Mutating a nanobody against a helical face of FliS

The nanobody covers a helical face of FliS, the bacterial chaperone that escorts flagellin for export. This surface mixes exposed aromatic and aliphatic side chains with polar and charged ones. All structures and outcomes described here come from a structural model, so they are plausible predictions that no experiment has checked.

FliS sequence: MYGGVNGHQRYLQTAVETAHPARLVVMLYDGALRFLAQAQEAMTQRNYEQQNHYLQKAQRILAELISSLDFTKGGEVAENLFRIYIYLYNQLVQANLEDDSAKVQHAIALLSELREAWDAVATQVETPVTMGTPAKVSLHG

Starting nanobody: EVQLVESGGGLVQAGGSLRLSCVASGIISSKSLLAWYRQPPGNERDWVATIRRRFTAYADSVKGRFTVSRDNAKNTLYLQMNSLEPEDTATYYCWDQHEFIWGQGTLVTVSS

Here is the predicted structure of the unmutated complex.
Amino acid sequence: MYGGVNGHQRYLQTAVETAHPARLVVMLYDGALRFLAQAQEAMTQRNYEQQNHYLQKAQRILAELISSLDFTKGGEVAENLFRIYIYLYNQLVQANLEDDSAKVQHAIALLSELREAWDAVATQVETPVTMGTPAKVSLHG
Amino acid sequence: EVQLVESGGGLVQAGGSLRLSCVASGIISSKSLLAWYRQPPGNERDWVATIRRRFTAYADSVKGRFTVSRDNAKNTLYLQMNSLEPEDTATYYCWDQHEFIWGQGTLVTVSS
């Protein structure tokens, strides 16, 4: 854990030079979270076709996030994000194989925390700070 | 259509080495995320290693002992496994993120 909410926000701000602007990253996270929620609903109804459909859509977004990482500019931050995205991707693979909605719920929780950290970064980049301290965010789930 | 075929599994004594291969029947994009998973007897399928282009990631339990690599000219994913332990006994599967497909698996048995 890289400290409290301020630590995660500063950590991600250092990585603002990734291939995707911070706002685009937030939009990708929102898309993944929407698909995961739809997958969870499908799993509750035992609709395996829709479960597979929405989990695959979320996995495609994770693959896009992985592909957008710039290890030459991002350094340790890009490496850590790569590990986190691989972990999440693998959790979704296993959730689909085992019909395990708890793994999807865990993925939603972690992605939501990361999303808030990126949103804080995107807001600070889009609105130059002239008066206040950036909002704190946390990477720990 | 792409099919994945694993090979190279077998019986090996603890401390030994094996090299697993996963050959694709079609062309795999050099940008595809490819991975190895393993399923110990009676247990869940666990992630082992992932490769995308030149970047790799490993499960903590295999770091320093296993190496994932790929040969794009041969459409082949490799897993070099060194210093094998009985806990590495499992069926090893390859996974292709682009096609969302699994191979059939290859059994590795490590005896003490």
């Amino acid at each position: 854990m890289y400290g409290g909410v301020n630590g995660h926000q500063r950590y991600l701000q250092t990585a603002v030079e990734t291939a995707h602007p911070a706002r685009l990253v937030v939009m990708l996270y929102d898309g993944a979270l929407r698909f995961l929620a739809q997958a969870q609903e499908a799993m509750t109804q035992r609709n395996y076709e829709q479960q597979n459909h929405y989990l695959q859509k979320a996995q495609r977004i994770l693959a896009e996030l992985i592909s957008s990482l710039d290890f030459t500019k991002g350094g340790e931050v890009a490496e850590n994000l790569f590990r986190i995205y691989i972990y999440l991707y693998n959790q979704l693979v296993q959730a689909n194989l085992e019909d395990d909605s708890a793994k999807v719920q865990h993925a939603i929780a972690l992605l939501s925390e990361l999303r808030e950290a990126w949103d804080a970064v995107a807001t600070q980049v889009e609105t130059p700070v002239t008066m206040g301290t950036p909002a704190k965010v946390s990477l720990h789930g | 259509e792409v099919q994945l075929v694993e090979s190279g599994g077998g019986l090996v004594q603890a401390g030994g080495s094996l090299r697993l291969s996963c050959v694709a029947s079609g062309i795999i994009s050099s940008k595809s995320l490819l991975a190895w998973y393993r399923q110990p007897p009676g247990n869940e399928r666990d992630w082992v290693a992932t490769i995308r282009r030149r970047f790799t990631a490993y499960a903590d339990s295999v770091k320093g002992r296993f190496t994932v690599s790929r040969d794009n000219a041969k459409n082949t994913l490799y897993l070099q496994m060194n210093s094998l332990e009985p806990e590495d006994t499992a069926t090893y599967y390859c996974w292709d993120q682009h096609e969302f497909i699994w191979g059939q698996g290859t059994l590795v048995t490590v005896s003490s």

Residues are numbered sequentially along each chain, with no antibody numbering scheme, and every mutation is in the nanobody. At the start, L33 of CDR1 and R52 of CDR2 both touch the target's I66. The CDR2 residues T50, F55 and A57 meet the target's I86, F71 and F82, respectively. In CDR3, W95 and Q97 lie against the target's Y89, while F100 rests on its Q56, Q59 and R60. The nanobody's framework also takes part, reaching from I86 to E98 of FliS. This design is the current lead, and each step is built on and compared with whichever design is the lead at the time.

Step 1 makes R52->K + F55->K, and predicted affinity decreases. Lysine keeps the positive charge at 52 but lacks the flat guanidinium group of the arginine that lies beside the target's I66. At 55, it removes the ring that meets the target's F71. The model cannot place this variant reliably, so the new contacts are unknown and either mutation could be responsible.

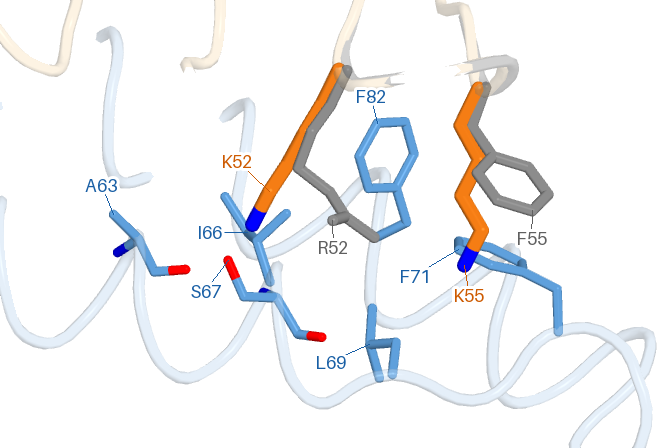
R52->K + F55->K laid onto the lead's pose near the target's I66, F71 and F82, with old side chains in gray, new ones in orange and target residues in blue. Throughout, dashed lines are the polar contacts of just the one model drawn; the text counts only contacts that most of the models share.

Step 2, F55->T + F100->L, is predicted to destabilize the complex. Two rings go at once, one facing the target's F71 and the other its Q56, Q59 and R60. Both replacements offer less surface for close contact, a plausible cost, although there is no dependable structure to confirm it.

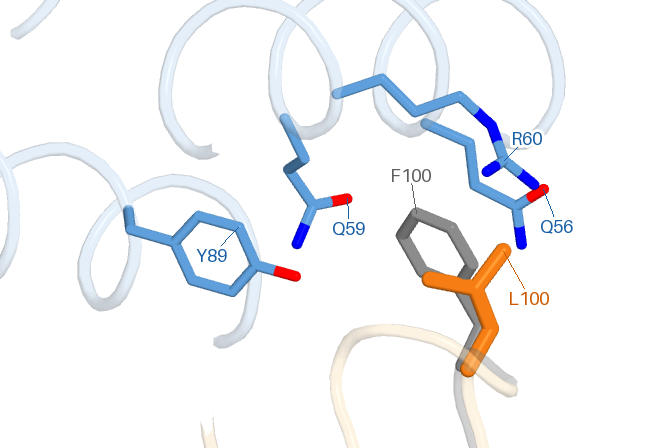
F100->L overlaid on the lead's pose, with the target's Q56, Q59, R60 and Y89.

With F55->D + A57->G in step 3, predicted affinity decreases. A small, charged aspartate is an unlikely partner for the target's F71, and glycine removes the methyl group that touches its F82 while loosening the backbone. These are chemical inferences, since the variant's position on FliS is uncertain.

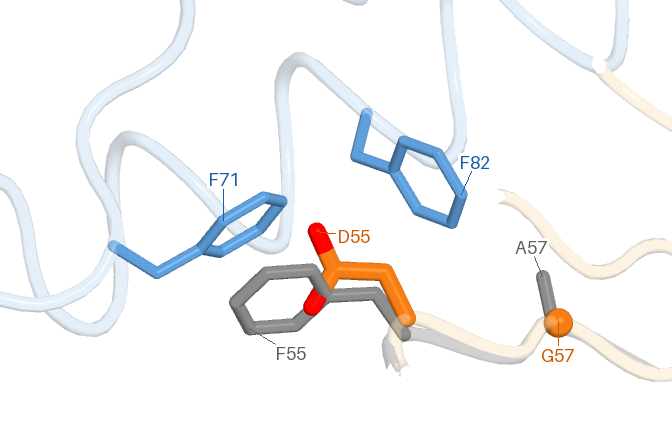
F55->D + A57->G superimposed on the lead's pose beside the target's F71 and F82.

Step 4 combines F55->S + Q97->T and is predicted to destabilize the complex. Serine has little to offer the target's F71, and threonine may be too short to span its A63 and Y89 as glutamine does. The model settles on no clear arrangement, and the two effects cannot be separated.

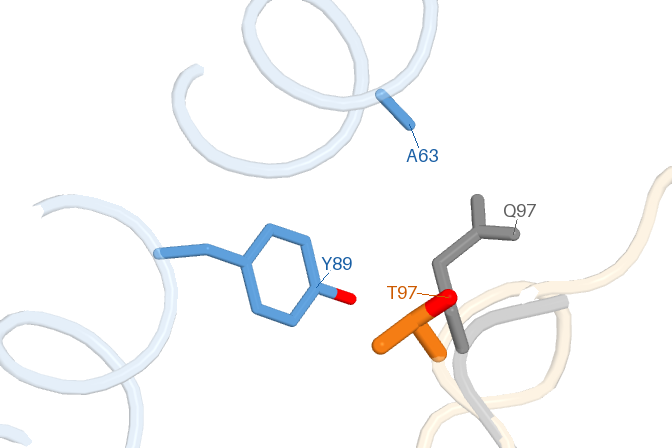
Q97->T laid onto the lead's pose near the target's A63 and Y89.

In step 5, A57->Y + F100->L decreases predicted affinity. The small alanine beside the target's F82 becomes a large ring with a hydroxyl, while the ring over the target's Q56, Q59 and R60 is lost. F100->L also appears in step 2, which casts suspicion on it, but without a trustworthy pose the tyrosine's fit is unknown.

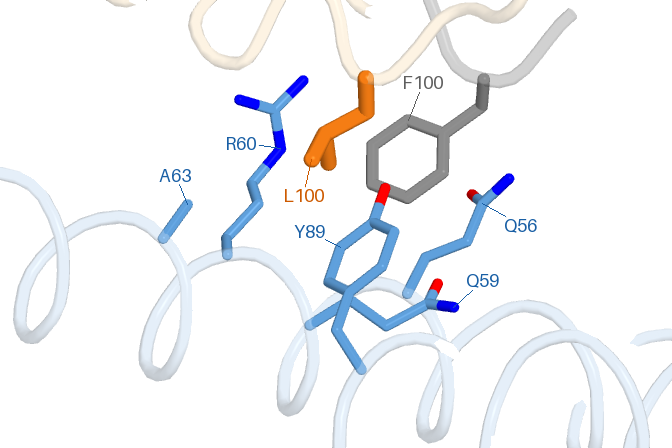
F100->L with the target's Q56, Q59, R60, A63 and Y89.

Step 6 brings A57->D + F100->G, which is predicted to destabilize the complex. Aspartate puts a charge where alanine meets the target's nonpolar F82, and glycine leaves no side chain to cover its Q56, Q59 and R60. Either could be costly, and again the variant cannot be placed with confidence.

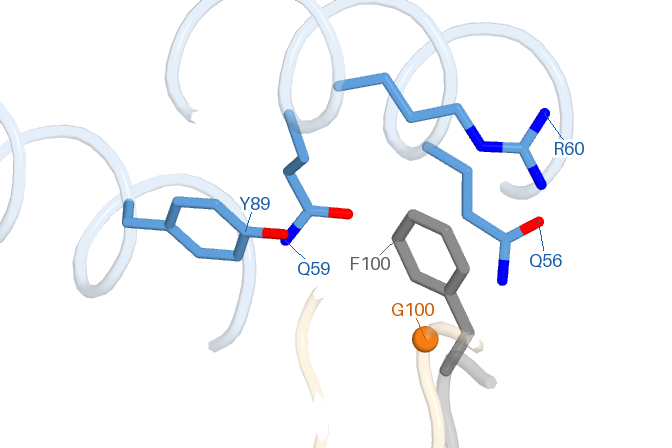
F100->G near the target's Q56, Q59, R60 and Y89.

Step 7 makes A57->F, and predicted affinity is essentially unchanged. One might expect a ring to gain more than alanine from the target's F82, but the modelled pose is too uncertain to show such a contact. Extra bulk at 57 seems to be tolerated without being useful in itself. The starting design remains the current lead.

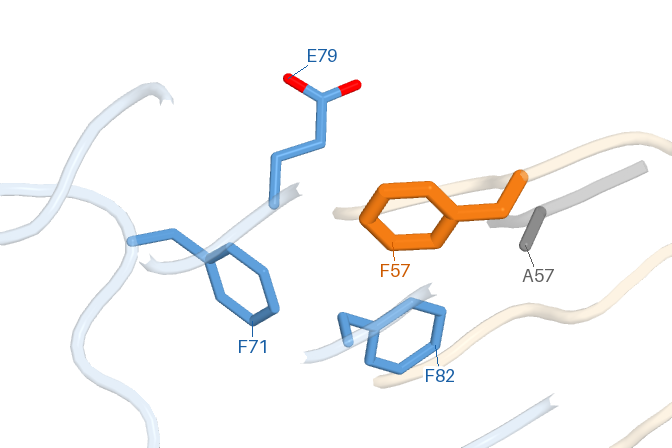
A57->F beside the target's F71, E79 and F82.

For step 8, F55->L + F100->L, predicted affinity decreases. Both positions stay hydrophobic, so this is a gentler change than step 2. The result suggests that ring size or flatness matters in at least one place, against the target's F71 or over its Q56, Q59 and R60, though the new contacts are unresolved.

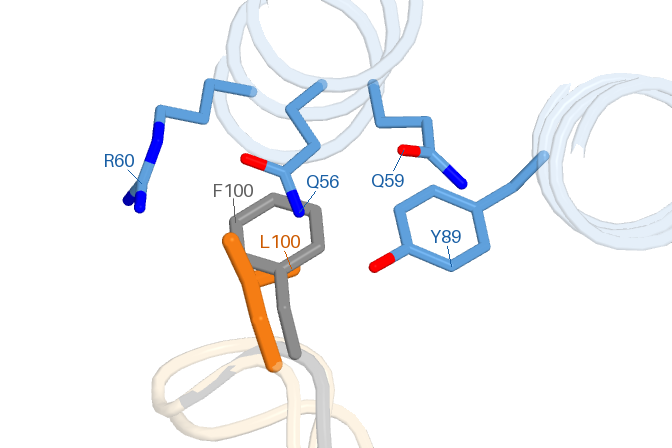
F100->L shown against the target's Q56, Q59, R60 and Y89.

Q97->V + F100->N, in step 9, is predicted to destabilize the complex. Valine shortens the reach toward the target's A63 and Y89, and asparagine replaces a broad ring with a small amide. CDR3 may therefore cover less of FliS, but no reliable pose is available to check.

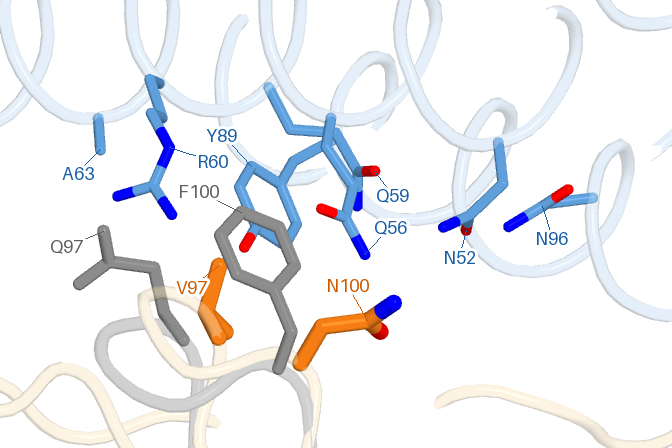
Q97->V + F100->N overlaid on the lead's pose, with target residues including Q56, Q59, R60, A63 and Y89.

Step 10 introduces T50->N + F55->Y, and predicted affinity decreases. Asparagine lacks the methyl group that makes threonine a reasonable neighbor for the target's I86. Tyrosine keeps the ring that faces the target's F71 but adds a hydroxyl to accommodate. With the variant's placement in doubt, the loss cannot be assigned to either.

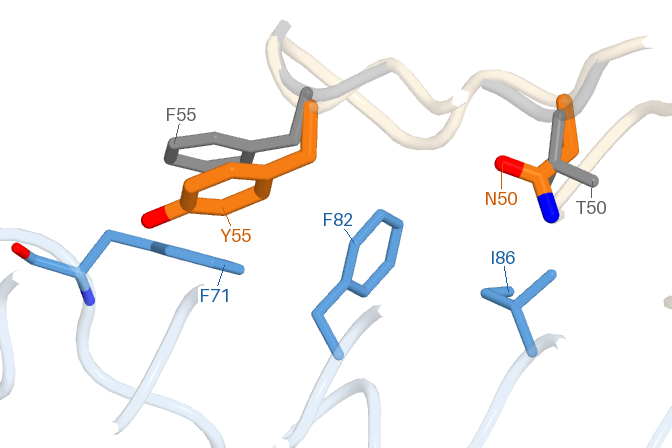
T50->N + F55->Y laid onto the lead's pose near the target's F71, F82 and I86.

Step 11, F100->Q, is predicted to destabilize the complex. Here a single mutation accounts for the result. Glutamine might seem a natural match for the target's polar Q56, Q59 and R60, but those side chains also have carbon stems and flat ends that can lie against a ring. That may be why phenylalanine does better, although the glutamine's own contacts cannot be determined.

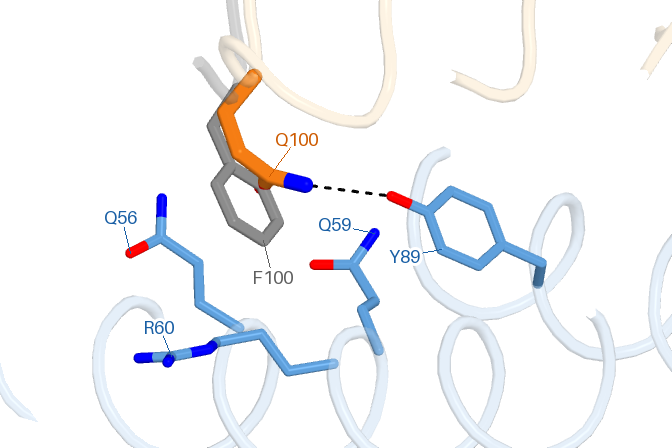
F100->Q next to the target's Q56, Q59, R60 and Y89.

In step 12, R52->Y increases predicted affinity by a large margin. Arginine touches only the target's I66, whereas tyrosine reaches I66, S67 and F82. The nanobody's L33 also gains contact with the target's Y89. A rigid aromatic ring probably suits this largely nonpolar patch better than a flexible, charged chain, which is costly to hide from water. The gain belongs to this one mutation, and the variant becomes the current lead.

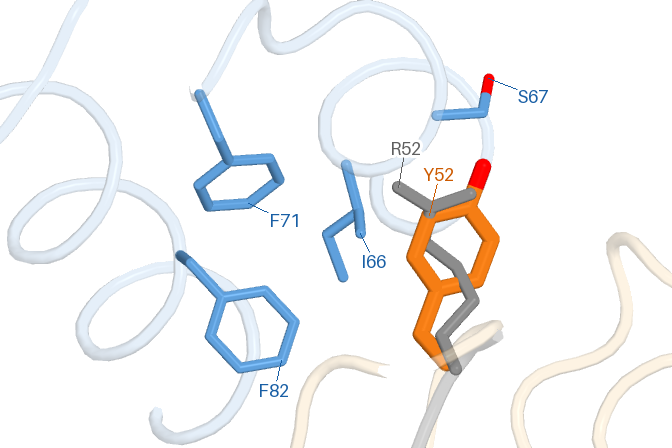
R52->Y among the target's I66, S67, F71 and F82.

Step 13 adds A57->L + Q97->Y and is predicted to stabilize the complex. In the lead, A57 only grazes the target's F82 and I86, while leucine sits against both and against R83, apparently filling spare room. Y97 gives up the glutamine's contact with the target's A63, but lies against I86 and Y89 and forms a hydrogen bond with Y89 that involves the backbone. The neighboring nanobody residue H98 takes over A63 and gains a backbone hydrogen bond with the target's R60.

There are losses too, as the nanobody's L33, R45 and W95 slip away from the target's Y89, L97 and V93, respectively. Better coverage around the target's I86 may outweigh them, but neither mutation can be credited alone. Both are carried into the current lead.

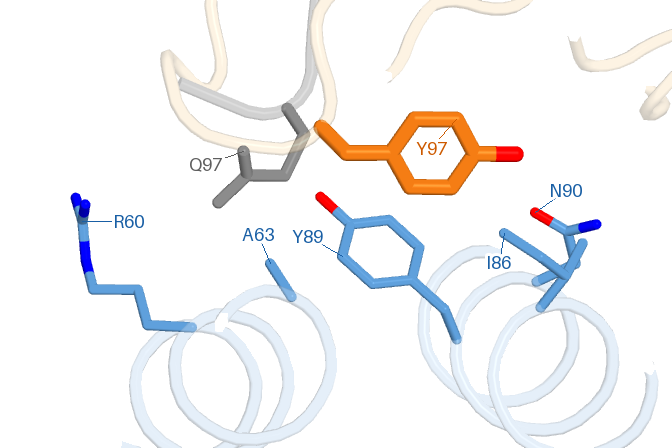
Q97->Y with the target's R60, A63, I86, Y89 and N90.

With L33->W + Y52->A in step 14, predicted affinity decreases sharply. Tryptophan extends the contact at 33 from the target's I66 to A63 and S67 as well. Alanine, however, keeps only F82 of the target residues I66, F71 and F82 that Y52 touches in this lead. Elsewhere, the nanobody's H98 loses the target's A63 and its W102 gains V93. Given step 12, removing the tyrosine is the likelier cause, though crowding by tryptophan may contribute. The lead stays as it is.

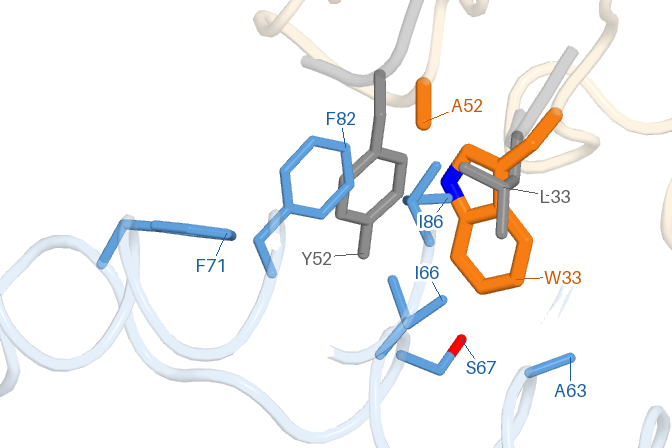
L33->W + Y52->A near the target's A63, I66, S67, F71, F82 and I86.

Step 15 makes L33->I + F55->R, and predicted affinity increases. Isoleucine keeps the target's I66 and adds A63 with no increase in size. Arginine retains the phenylalanine's contacts with the target's F71, E79 and F82, and adds a salt bridge with E79. Its long stem can plausibly lie along the rings while its charged tip meets the acid, so position 55 need not be aromatic. Lysine at 55 in step 1 is no fair comparison, since it comes with a different partner mutation and without Y52.

The nanobody's R45, Y97 and W102 also gain contact with the target's L97, I66 and V93, respectively, while H98 loses its hydrogen bond with R60. The benefit belongs to the pair of mutations, and both enter the current lead.

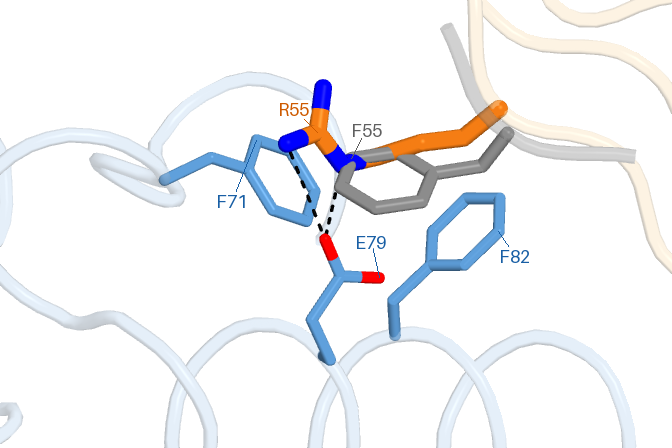
F55->R beside the target's F71, E79 and F82.

Step 16, Y52->N + R55->I, is predicted to destabilize the complex. Where Y52 now spans the target's I66, S67, F71 and F82, asparagine reaches only F82. Isoleucine touches the same target residues as R55 but cannot form the salt bridge. The nanobody's R54 picks up contact with the target's F71 and a hydrogen bond to T72, and its W95 settles against Y89, yet these gains appear too small to compensate. The lead is kept.

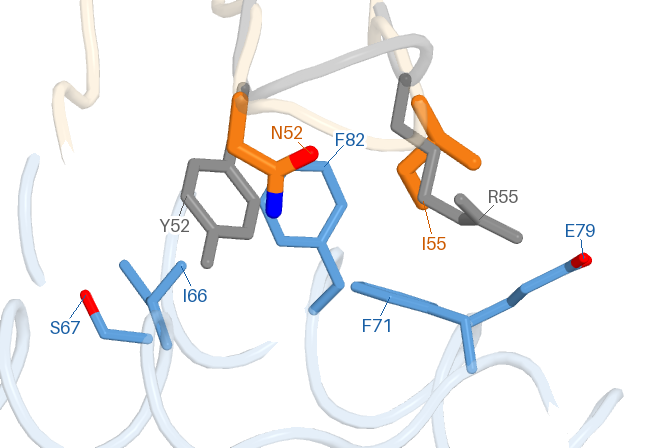
Y52->N + R55->I with the target's I66, S67, F71, E79 and F82.

In step 17, Y52->N + F100->Y causes a large decrease in predicted affinity. N52 only brushes the target's I66, F71 and F82, although the nanobody's R54 again reaches F71. Y100 keeps the target's Q56 and Q59 and forms a hydrogen bond to the backbone of Q56, but loses R60. Weak coverage at 52 is a likely cause, shared with step 16, but the contacts do not clearly explain why this loss is larger. Neither mutation is kept.

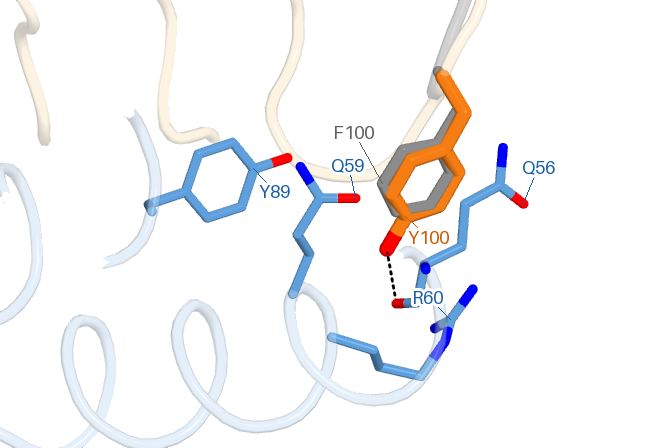
F100->Y near the target's Q56, Q59, R60 and Y89.

The best design overall is the lead from step 15, carrying L33->I + R52->Y + F55->R + A57->L + Q97->Y. Its predicted affinity is far higher than that of the starting nanobody, and its interface is modelled with confidence.

Final nanobody: EVQLVESGGGLVQAGGSLRLSCVASGIISSKSILAWYRQPPGNERDWVATIYRRRTLYADSVKGRFTVSRDNAKNTLYLQMNSLEPEDTATYYCWDYHEFIWGQGTLVTVSS

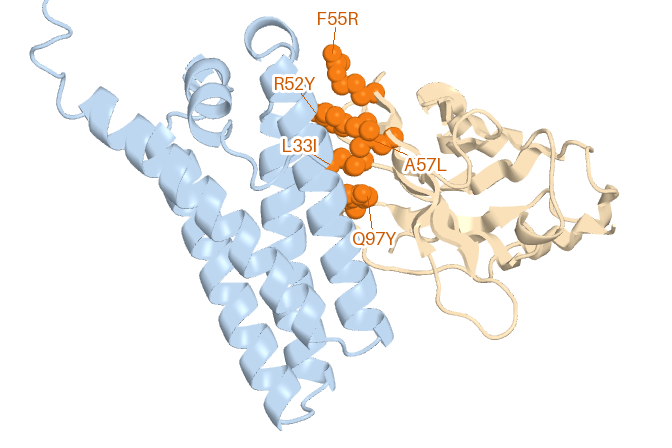
The whole final complex, with FliS in pale blue, the nanobody in pale orange and the side chains that differ from the start as orange spheres.

The predictions favor a binder that closely covers the target's nonpolar patch of I66, F71, F82 and I86. The clearest preference is for tyrosine at nanobody position 52, where its ring spans I66, S67, F71 and F82. Around it, with evidence from paired mutations only, they favor isoleucine at 33 against the target's A63 and I66, leucine at 57 against F82, R83 and I86, tyrosine at 97 against I66, I86 and Y89, and arginine at 55 to pair with E79. Phenylalanine remains the preferred residue at 100, over the target's Q56, Q59 and R60.

The nanobody's Y37, R45, W47, W95 and W102 hold the stretch of FliS from I86 to L97 through nonpolar contacts and hydrogen bonds, but none is varied here. Also untested is the like-charge pairing of the nanobody's E44 with the target's E98. The predictions argue against small side chains or a return to arginine at 52, against giving up the ring at 100, and against assuming that more bulk or an extra hydrogen bond will make up for lost coverage of the nonpolar patch.